Biochemist: The target is the Rho-binding antiterminator from Shewanella: MQSYTPINCDHHDYIELACVRGYPLIIILTDGSEVRGRALTTETRADHSEWLVVKTAVHQRSIRLDSIAKISTDIEGASFSSINLK

The starting nanobody is: QVQLVESGGGLVQAGGSLRLSCAASGFTDRLTSMAWYRQAPGKEREWVAAIYIRNGETRYADSVKGRFTISRDNAKNTVYLQMNSLKPEDTAVYYCNVTLLDPDGDFHDYWGQGTQVTVSA

Predicted structure:
Amino acid sequence: MQSYTPINCDHHDYIELACVRGYPLIIILTDGSEVRGRALTTETRADHSEWLVVKTAVHQRSIRLDSIAKISTDIEGASFSSINLK
Amino acid sequence: QVQLVESGGGLVQAGGSLRLSCAASGFTDRLTSMAWYRQAPGKEREWVAAIYIRNGETRYADSVKGRFTISRDNAKNTVYLQMNSLKPEDTAVYYCNVTLLDPDGDFHDYWGQGTQVTVSA
Repeated sequence: MQSYTPINCDHHDYIELACVRGYPLIIILTDGSEVRGRALTTETRADHSEWLVVKTAVHQRSIRLDSIAKISTDIEGASFSSINLK
Repeated sequence: QVQLVESGGGLVQAGGSLRLSCAASGFTDRLTSMAWYRQAPGKEREWVAAIYIRNGETRYADSVKGRFTISRDNAKNTVYLQMNSLKPEDTAVYYCNVTLLDPDGDFHDYWGQGTQVTVSA
């Protein structure tokens, strides 16, 4: 029911980099909640929505990219420290 | 091995204040954040506040912004929650949470046993 809004191409590139490098992420969602997980991959679904897959402390979780407000990396030497998407 | 000890809970009248503390020990992996959650009877555990160790940023649930302050002692792995202007709806068991990052880049959560906060009308 909720339509997907594609994110900025530069933001998508940072998310792909995080997945290639396996960065541990702190993800703040637009509803103010937090997800912590190691970046695994991105997926595009049949409705053209794009998702980030992370490994949390408990399970893998898929997060729709347009629900993300902020992503921070939690390691020294990462290519970026934080990105505000909203 | 990982041990979290909360203290500072109690009974207080509405409008009053309490200060919770949580001492964390028994780990070698990197501490990434400390947080407080709470659980009222019959409700699911909810996030209250967090402090991120690397950059010192703090975050709060909307229901407690402006009333609660999370802080830590830089010399210790101890986190505090200053709770002011308490309301009966703040009544809950408050849990300390820490998140560690292992050398493989995986996160691990640990929880304290909880401390009761009761706010009477």

Structural biologist: All structures and binding outcomes here are computed, not measured.

Biochemist: Numbering sequentially along each chain, the first round changes the binder's aspartate 106 to serine in CDR3. The aspartate forms salt bridges with target Arg38 and Lys55. Is predicted binding better, worse or the same?

Structural biologist: About the same, so the starting design remains our reference. Ser106 makes no lasting contact, but binder Asp104 gains a backbone hydrogen bond to target Arg38, which may compensate.

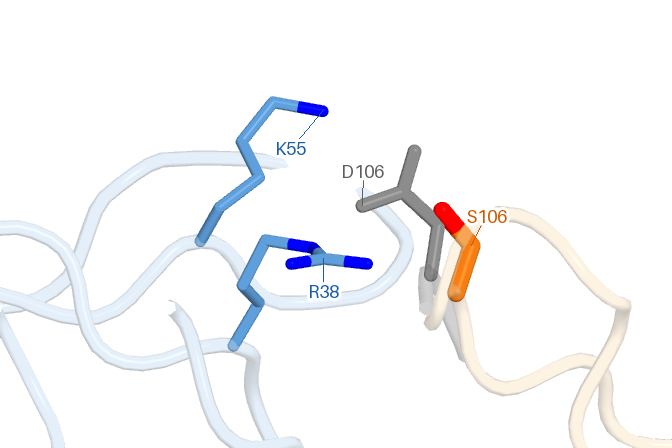
Aspartate 106 to serine beside target Arg38 and Lys55, with the old side chain gray, the new one orange and target residues blue. Throughout, dashed lines are the polar contacts of just the one model drawn; the text follows the consensus of the predictions, so the two can differ.

Biochemist: Next is serine 33 to arginine in CDR1, where the serine hydrogen-bonds to target Arg36. Suppose I claim it binds better. Do you agree?

Structural biologist: Yes, it is predicted to bind far better and becomes the reference. Arg33 forms a salt bridge with target Glu34 and rests against target Arg36. Binder Arg59 and Asp109 gain bridges to those same residues, respectively, while binder Glu57 loses its bridge to target Lys70. The new pairings probably outweigh the repulsion between neighboring arginines.

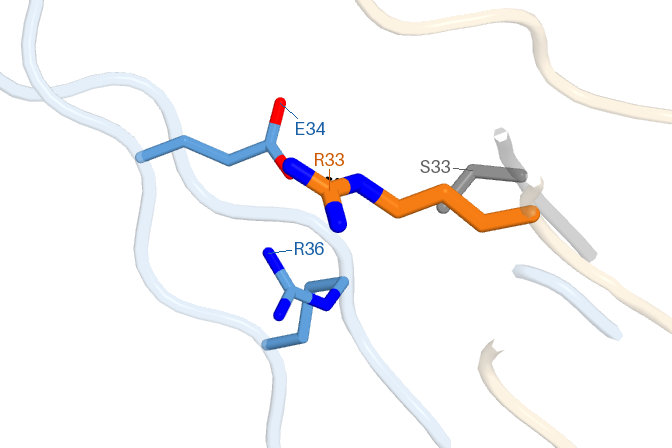
Serine 33 to arginine, with target Glu34 and Arg36.

Biochemist: Is binding lost with arginine 33 to glutamate, arginine 54 to asparagine and phenylalanine 107 to valine together? Arg33 pairs with target Glu34, Arg54 in CDR2 grazes target Asp74 to Glu76, and Phe107 in CDR3 covers target Pro24, Arg36 and Gly37.

Structural biologist: Yes, predicted binding falls sharply. The binder docks differently, with Glu33 on target Ser79, Asn54 bonded to target Ser82's backbone, and Val107 on target Leu17 and Arg21. Glutamate facing target Glu34 may disfavor the earlier pose, though no edit is isolated.

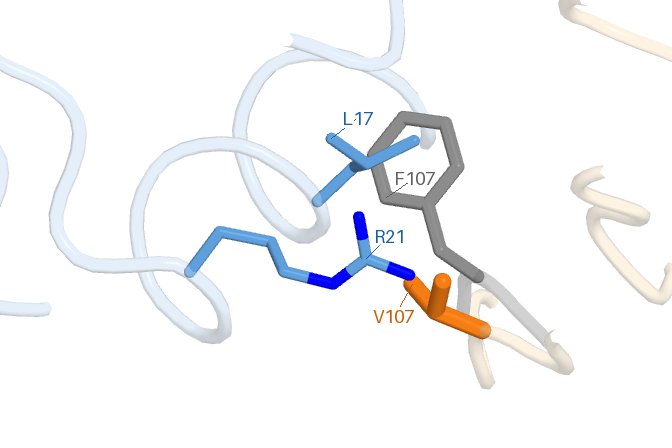
Phenylalanine 107 to valine by target Leu17 and Arg21, with the old binder laid onto the new pose.

Biochemist: Take phenylalanine 107 to tryptophan alone, over target Pro24, Arg36 and Gly37. Better, worse or the same?

Structural biologist: Far worse in the prediction, with no reliable pose. The larger ring may not fit in this version of the loop.

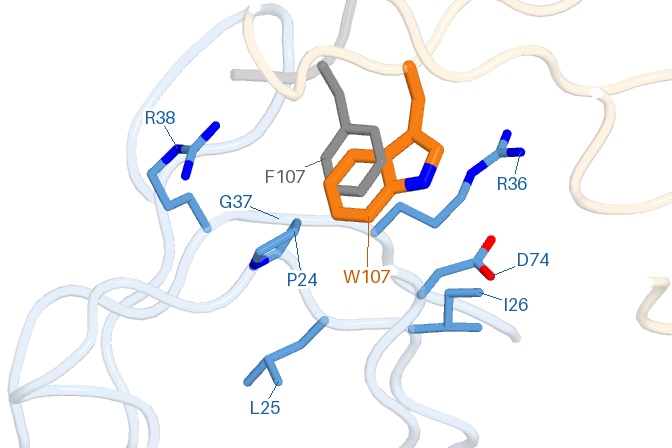
Phenylalanine 107 to tryptophan, with target Pro24, Ile26, Arg36 and Gly37.

Biochemist: Threonine 32 to valine changes a CDR1 residue that hydrogen-bonds to target Asp74. I say it beats the reference. Agree or disagree?

Structural biologist: Agree, modelled binding improves, and the edit is kept. Val32, similar in shape but nonpolar, lies against target Asp74, as binder Arg54 now does. Binder Arg33 packs against target Glu34, and binder Glu57 regains target Lys70. The benefit may come from the surrounding residues settling more snugly.

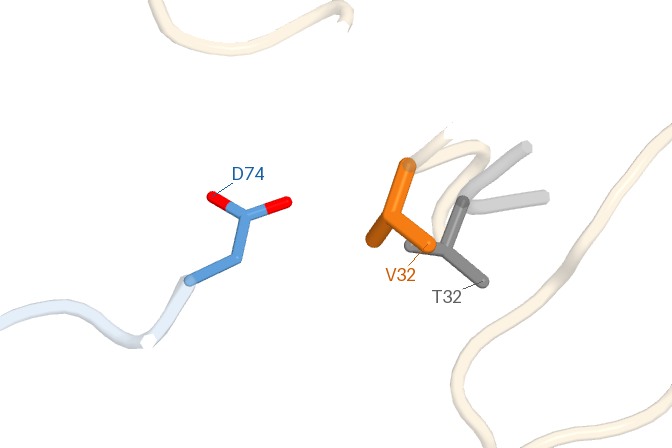
Threonine 32 to valine, with target Asp74.

Biochemist: With Val32 in place, does phenylalanine 107 to tryptophan cost binding? The phenylalanine now touches target Pro24, Leu25, Ile26, Arg36 and Gly37.

Structural biologist: Yes, computed binding drops steeply. Trp107 reaches the same patch except for Leu25. That suggests an imperfect fit, but hardly explains so large a drop.

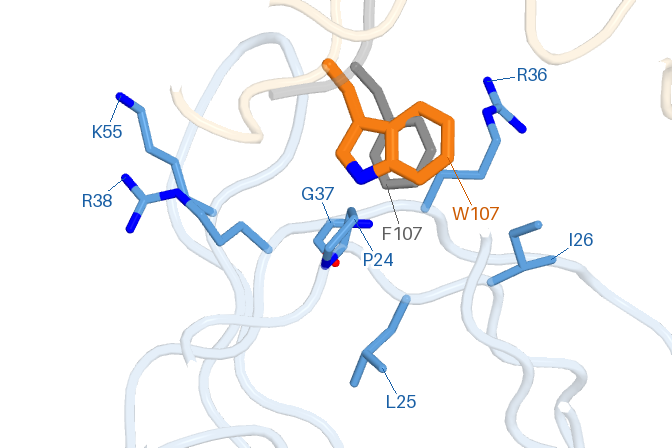
Phenylalanine 107 to tryptophan, with target Pro24, Leu25, Ile26 and Arg36.

Biochemist: How does tyrosine 52 to isoleucine compare with the reference? This CDR2 tyrosine lies on target Ile26 and Glu34 and hydrogen-bonds to the latter.

Structural biologist: It is predicted to be far worse. Ile52 only brushes those residues, probably because it lacks the ring's reach, and it has no hydroxyl to offer the carboxylate.

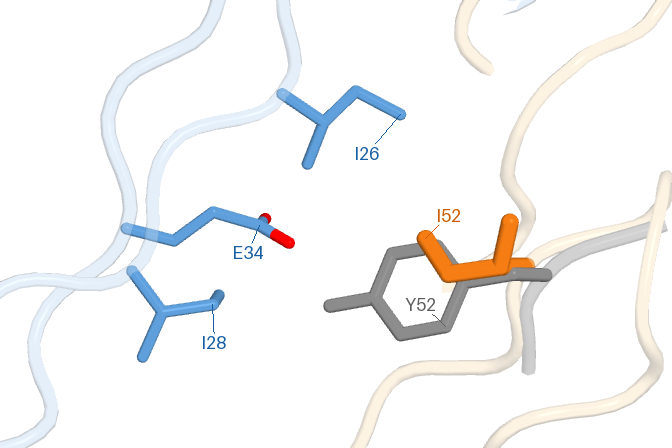
Tyrosine 52 to isoleucine, with target Ile26, Ile28 and Glu34.

Biochemist: Arginine 33 to serine restores the original residue where the arginine contacts target Glu34 and Arg36. Would you agree that it binds better?

Structural biologist: No, expected binding is much weaker. Ser33 holds no stable contact and the pose shifts. Binder Arg59 loses its bonds to target Gly32 and Glu34, and binder Phe107 leaves target Ile26. The arginine seems to hold its neighbors in register.

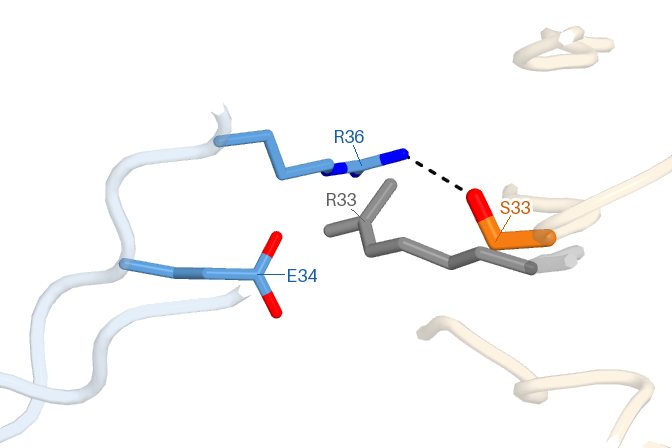
Arginine 33 to serine, with target Glu34 and Arg36.

Biochemist: This round combines threonine 99 to alanine, glycine 105 to tryptophan and phenylalanine 107 to tryptophan in CDR3. Thr99 skims target Arg36, Gly105 skims target Pro24 and Arg38, and Phe107 covers the target patch around Leu25. Is binding lost?

Structural biologist: No, it is predicted to improve, and all three edits enter the reference. Ala99 meets target Arg36, and Trp105 spreads over target Gly22, Tyr23, Pro24 and Ile75. Trp107 keeps the patch and hydrogen-bonds to target Leu25's backbone. The added surface may outweigh two losses, binder Arg33's packing on target Arg36 and binder Arg59's bridge to target Glu34. Since Trp107 alone fares badly, its companions may accommodate it or offset its cost, but their shares are unknown.

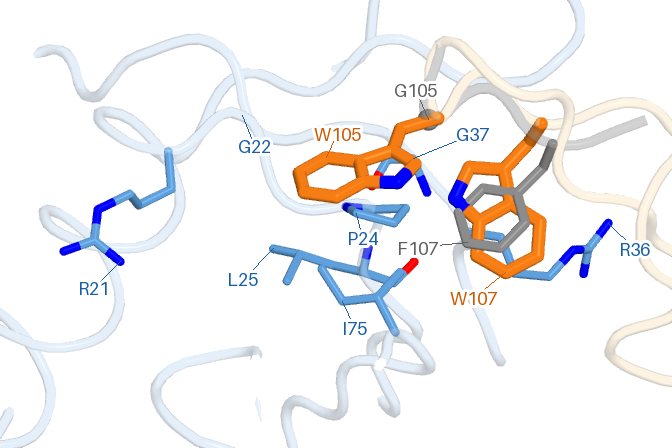
Phenylalanine 107 to tryptophan and glycine 105 to tryptophan, with target Gly22, Pro24, Leu25, Arg36 and Ile75.

Biochemist: Now take arginine 33 to glycine, arginine 54 to threonine and aspartate 104 to tyrosine. The arginines pair with target Glu34 and Glu76, respectively, and Asp104 in CDR3 grazes target Arg38. Better, worse or the same?

Structural biologist: Far worse by prediction, and no convincing complex forms. Removing two positive partners of the target's acidic residues is a plausible cause, though the tyrosine could contribute.

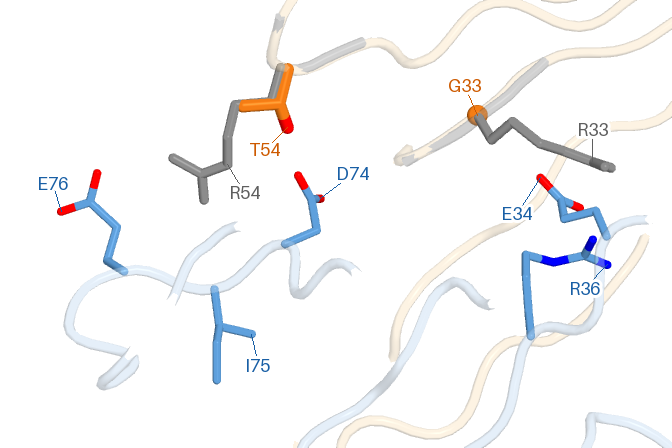
Arginine 33 to glycine and arginine 54 to threonine, laid onto the reference pose by target Glu34, Arg36, Asp74 and Glu76.

Biochemist: Tyrosine 52 to asparagine puts a small amide where the ring meets target Ile26 and Glu34. My claim is that it improves binding. Agreed?

Structural biologist: No, modelled binding is far worse. Asn52 only grazes target Asp74, while binder Arg30 and Asp106 lose their packing on target Asp74 and Lys55, respectively. A short polar group apparently cannot replace the ring.

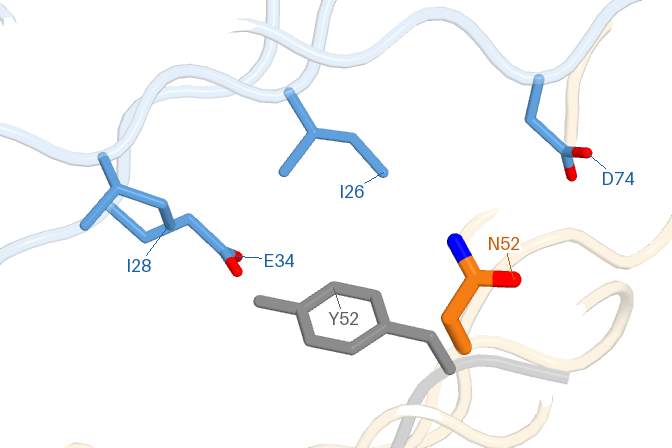
Tyrosine 52 to asparagine, with target Ile26, Ile28, Glu34 and Asp74.

Biochemist: Does binding decline with glutamate 57 to lysine, alanine 99 to proline and aspartate 109 to glutamate? Glu57 in CDR2 pairs with target Lys70. In CDR3, Ala99 touches target Arg36 and Asp109 bridges to it.

Structural biologist: Yes, the predicted decline is large, with no dependable pose. Lysine could repel target Lys70, proline could distort CDR3, and the longer glutamate could misplace its charge. This round cannot separate them.

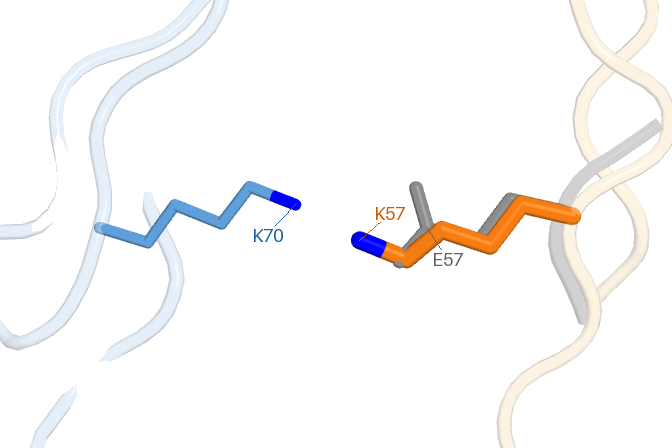
Glutamate 57 to lysine, laid onto the reference pose by target Lys70.

Biochemist: What about arginine 59 to threonine in CDR2? The arginine lies along target Ile28 and hydrogen-bonds to target Gly32's backbone. Better, worse or unchanged?

Structural biologist: Worse, as computed. Thr59 has no persistent contact, binder Tyr52 loses packing on target Glu34, and binder Trp107 loses it on target Leu25. Threonine is probably too short to secure this edge.

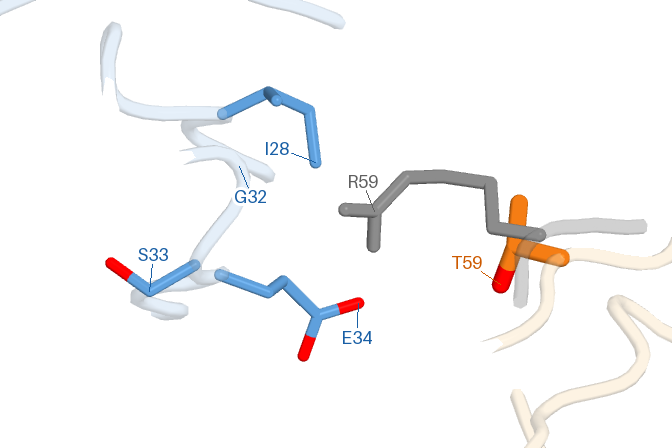
Arginine 59 to threonine, with target Ile28, Gly32 and Glu34.

Biochemist: Consider alanine 99 to methionine, tryptophan 107 to glutamine and aspartate 109 to methionine. All three old residues contact target Arg36, and Trp107 also covers target Pro24 to Ile26 and Gly37. If I call this a better binder, do you agree?

Structural biologist: I disagree. Predicted binding is far weaker, with no trustworthy pose. Losing both an aromatic surface and a salt bridge may be responsible, as may crowding at binder position 99.

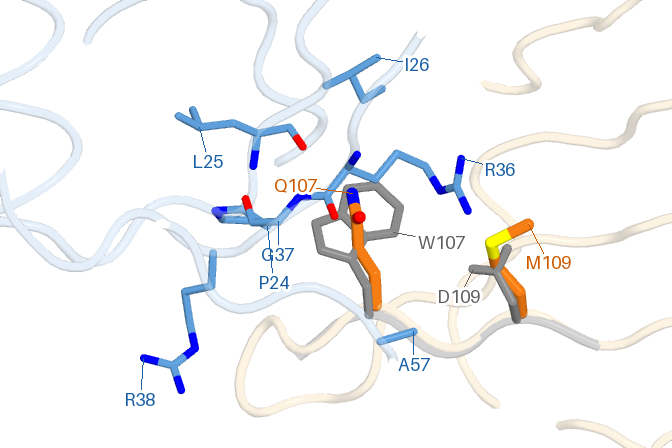
Tryptophan 107 to glutamine and aspartate 109 to methionine, laid onto the reference pose by target Pro24, Leu25 and Arg36.

Biochemist: Is binding lost with aspartate 104 to threonine? The aspartate just brushes target Arg38.

Structural biologist: No, it is predicted to be about the same, and the reference stands. Thr104 touches that arginine just as lightly, and binder Arg33 regains packing on target Arg36. The position seems peripheral.

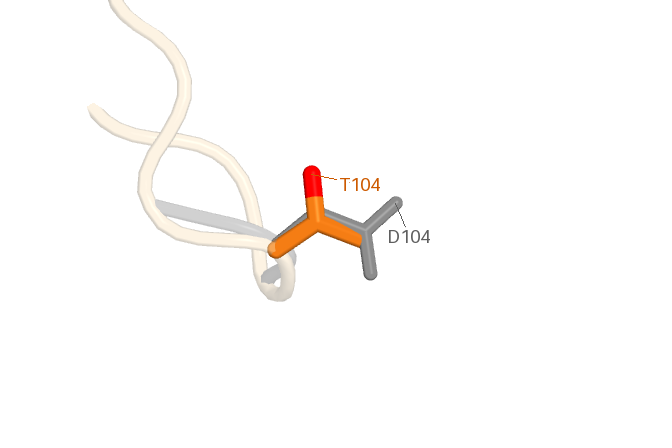
Aspartate 104 to threonine, with no target residue close enough to draw.

Biochemist: Is tryptophan 107 to valine better, worse or the same? The tryptophan spans target Pro24 to Ile26, Arg36 and Gly37, and bonds to the backbone of target Leu25.

Structural biologist: Far worse in the modelling, which finds no credible pose. Valine is hydrophobic but probably too small for the patch, and its side chain cannot donate that hydrogen bond.

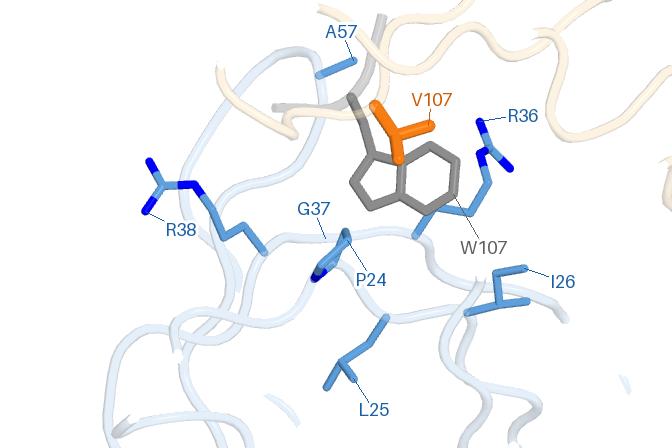
Tryptophan 107 to valine, laid onto the reference pose by target Pro24, Leu25, Ile26 and Arg36.

Biochemist: Tyrosine 52 to histidine changes the ring that contacts target Ile26 and Glu34. I propose it binds better. Agree or disagree?

Structural biologist: Disagree, it is expected to bind worse. His52 rests on target Asp74 instead, and binder Arg33 picks up packing on target Arg36. The smaller ring seemingly cannot reproduce tyrosine's combination of packing and hydrogen bonding.

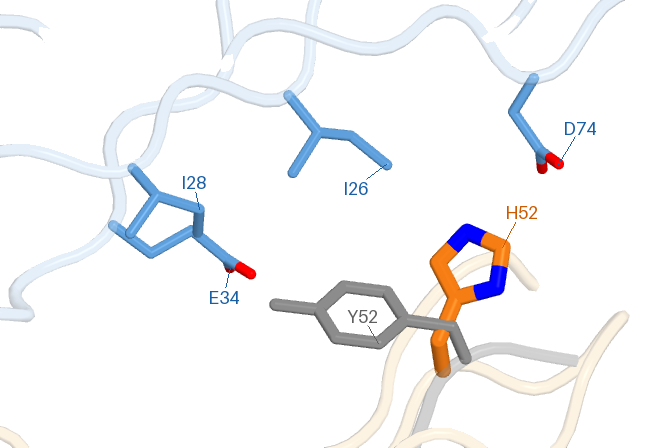
Tyrosine 52 to histidine, with target Ile26, Glu34 and Asp74.

Biochemist: Which design comes out best overall?

Structural biologist: The one carrying threonine 32 to valine, serine 33 to arginine, threonine 99 to alanine, glycine 105 to tryptophan and phenylalanine 107 to tryptophan. It is predicted to bind far better than the start, with a confidently modelled interface: QVQLVESGGGLVQAGGSLRLSCAASGFTDRLVRMAWYRQAPGKEREWVAAIYIRNGETRYADSVKGRFTISRDNAKNTVYLQMNSLKPEDTAVYYCNVALLDPDWDWHDYWGQGTQVTVSA

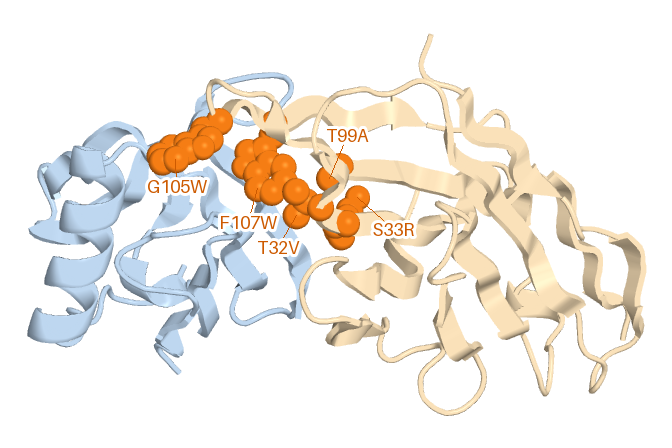
The final complex, with the target pale blue, the binder pale orange and side chains that differ from the start as orange spheres.

Biochemist: So what does this target want from a binder?

Structural biologist: The predictions favor engaging target Glu34 through both an arginine at binder position 33 and a tyrosine at 52, whose ring also covers target Ile26. Binder Arg59 supplies the reach to target Ile28 and Gly32, and valine at 32 suits the spot beside target Asp74 better than threonine.

They also favor a large aromatic at binder position 107, over target Pro24 to Ile26, Arg36 and Gly37. Phenylalanine serves, while tryptophan comes out ahead only alongside binder Ala99 and Trp105. Binder Arg30, Arg54, Glu57 and Asp109 complement target Asp74, Glu76, Lys70 and Arg36, respectively, though none is edited alone.

Binder position 104 tolerates threonine and 106 tolerates serine, so not every salt bridge appears essential. What the predictions disfavor is giving up the arginine at 33, shortening the side chains at 52 or 59, and either removing the ring at 107 or enlarging it on its own.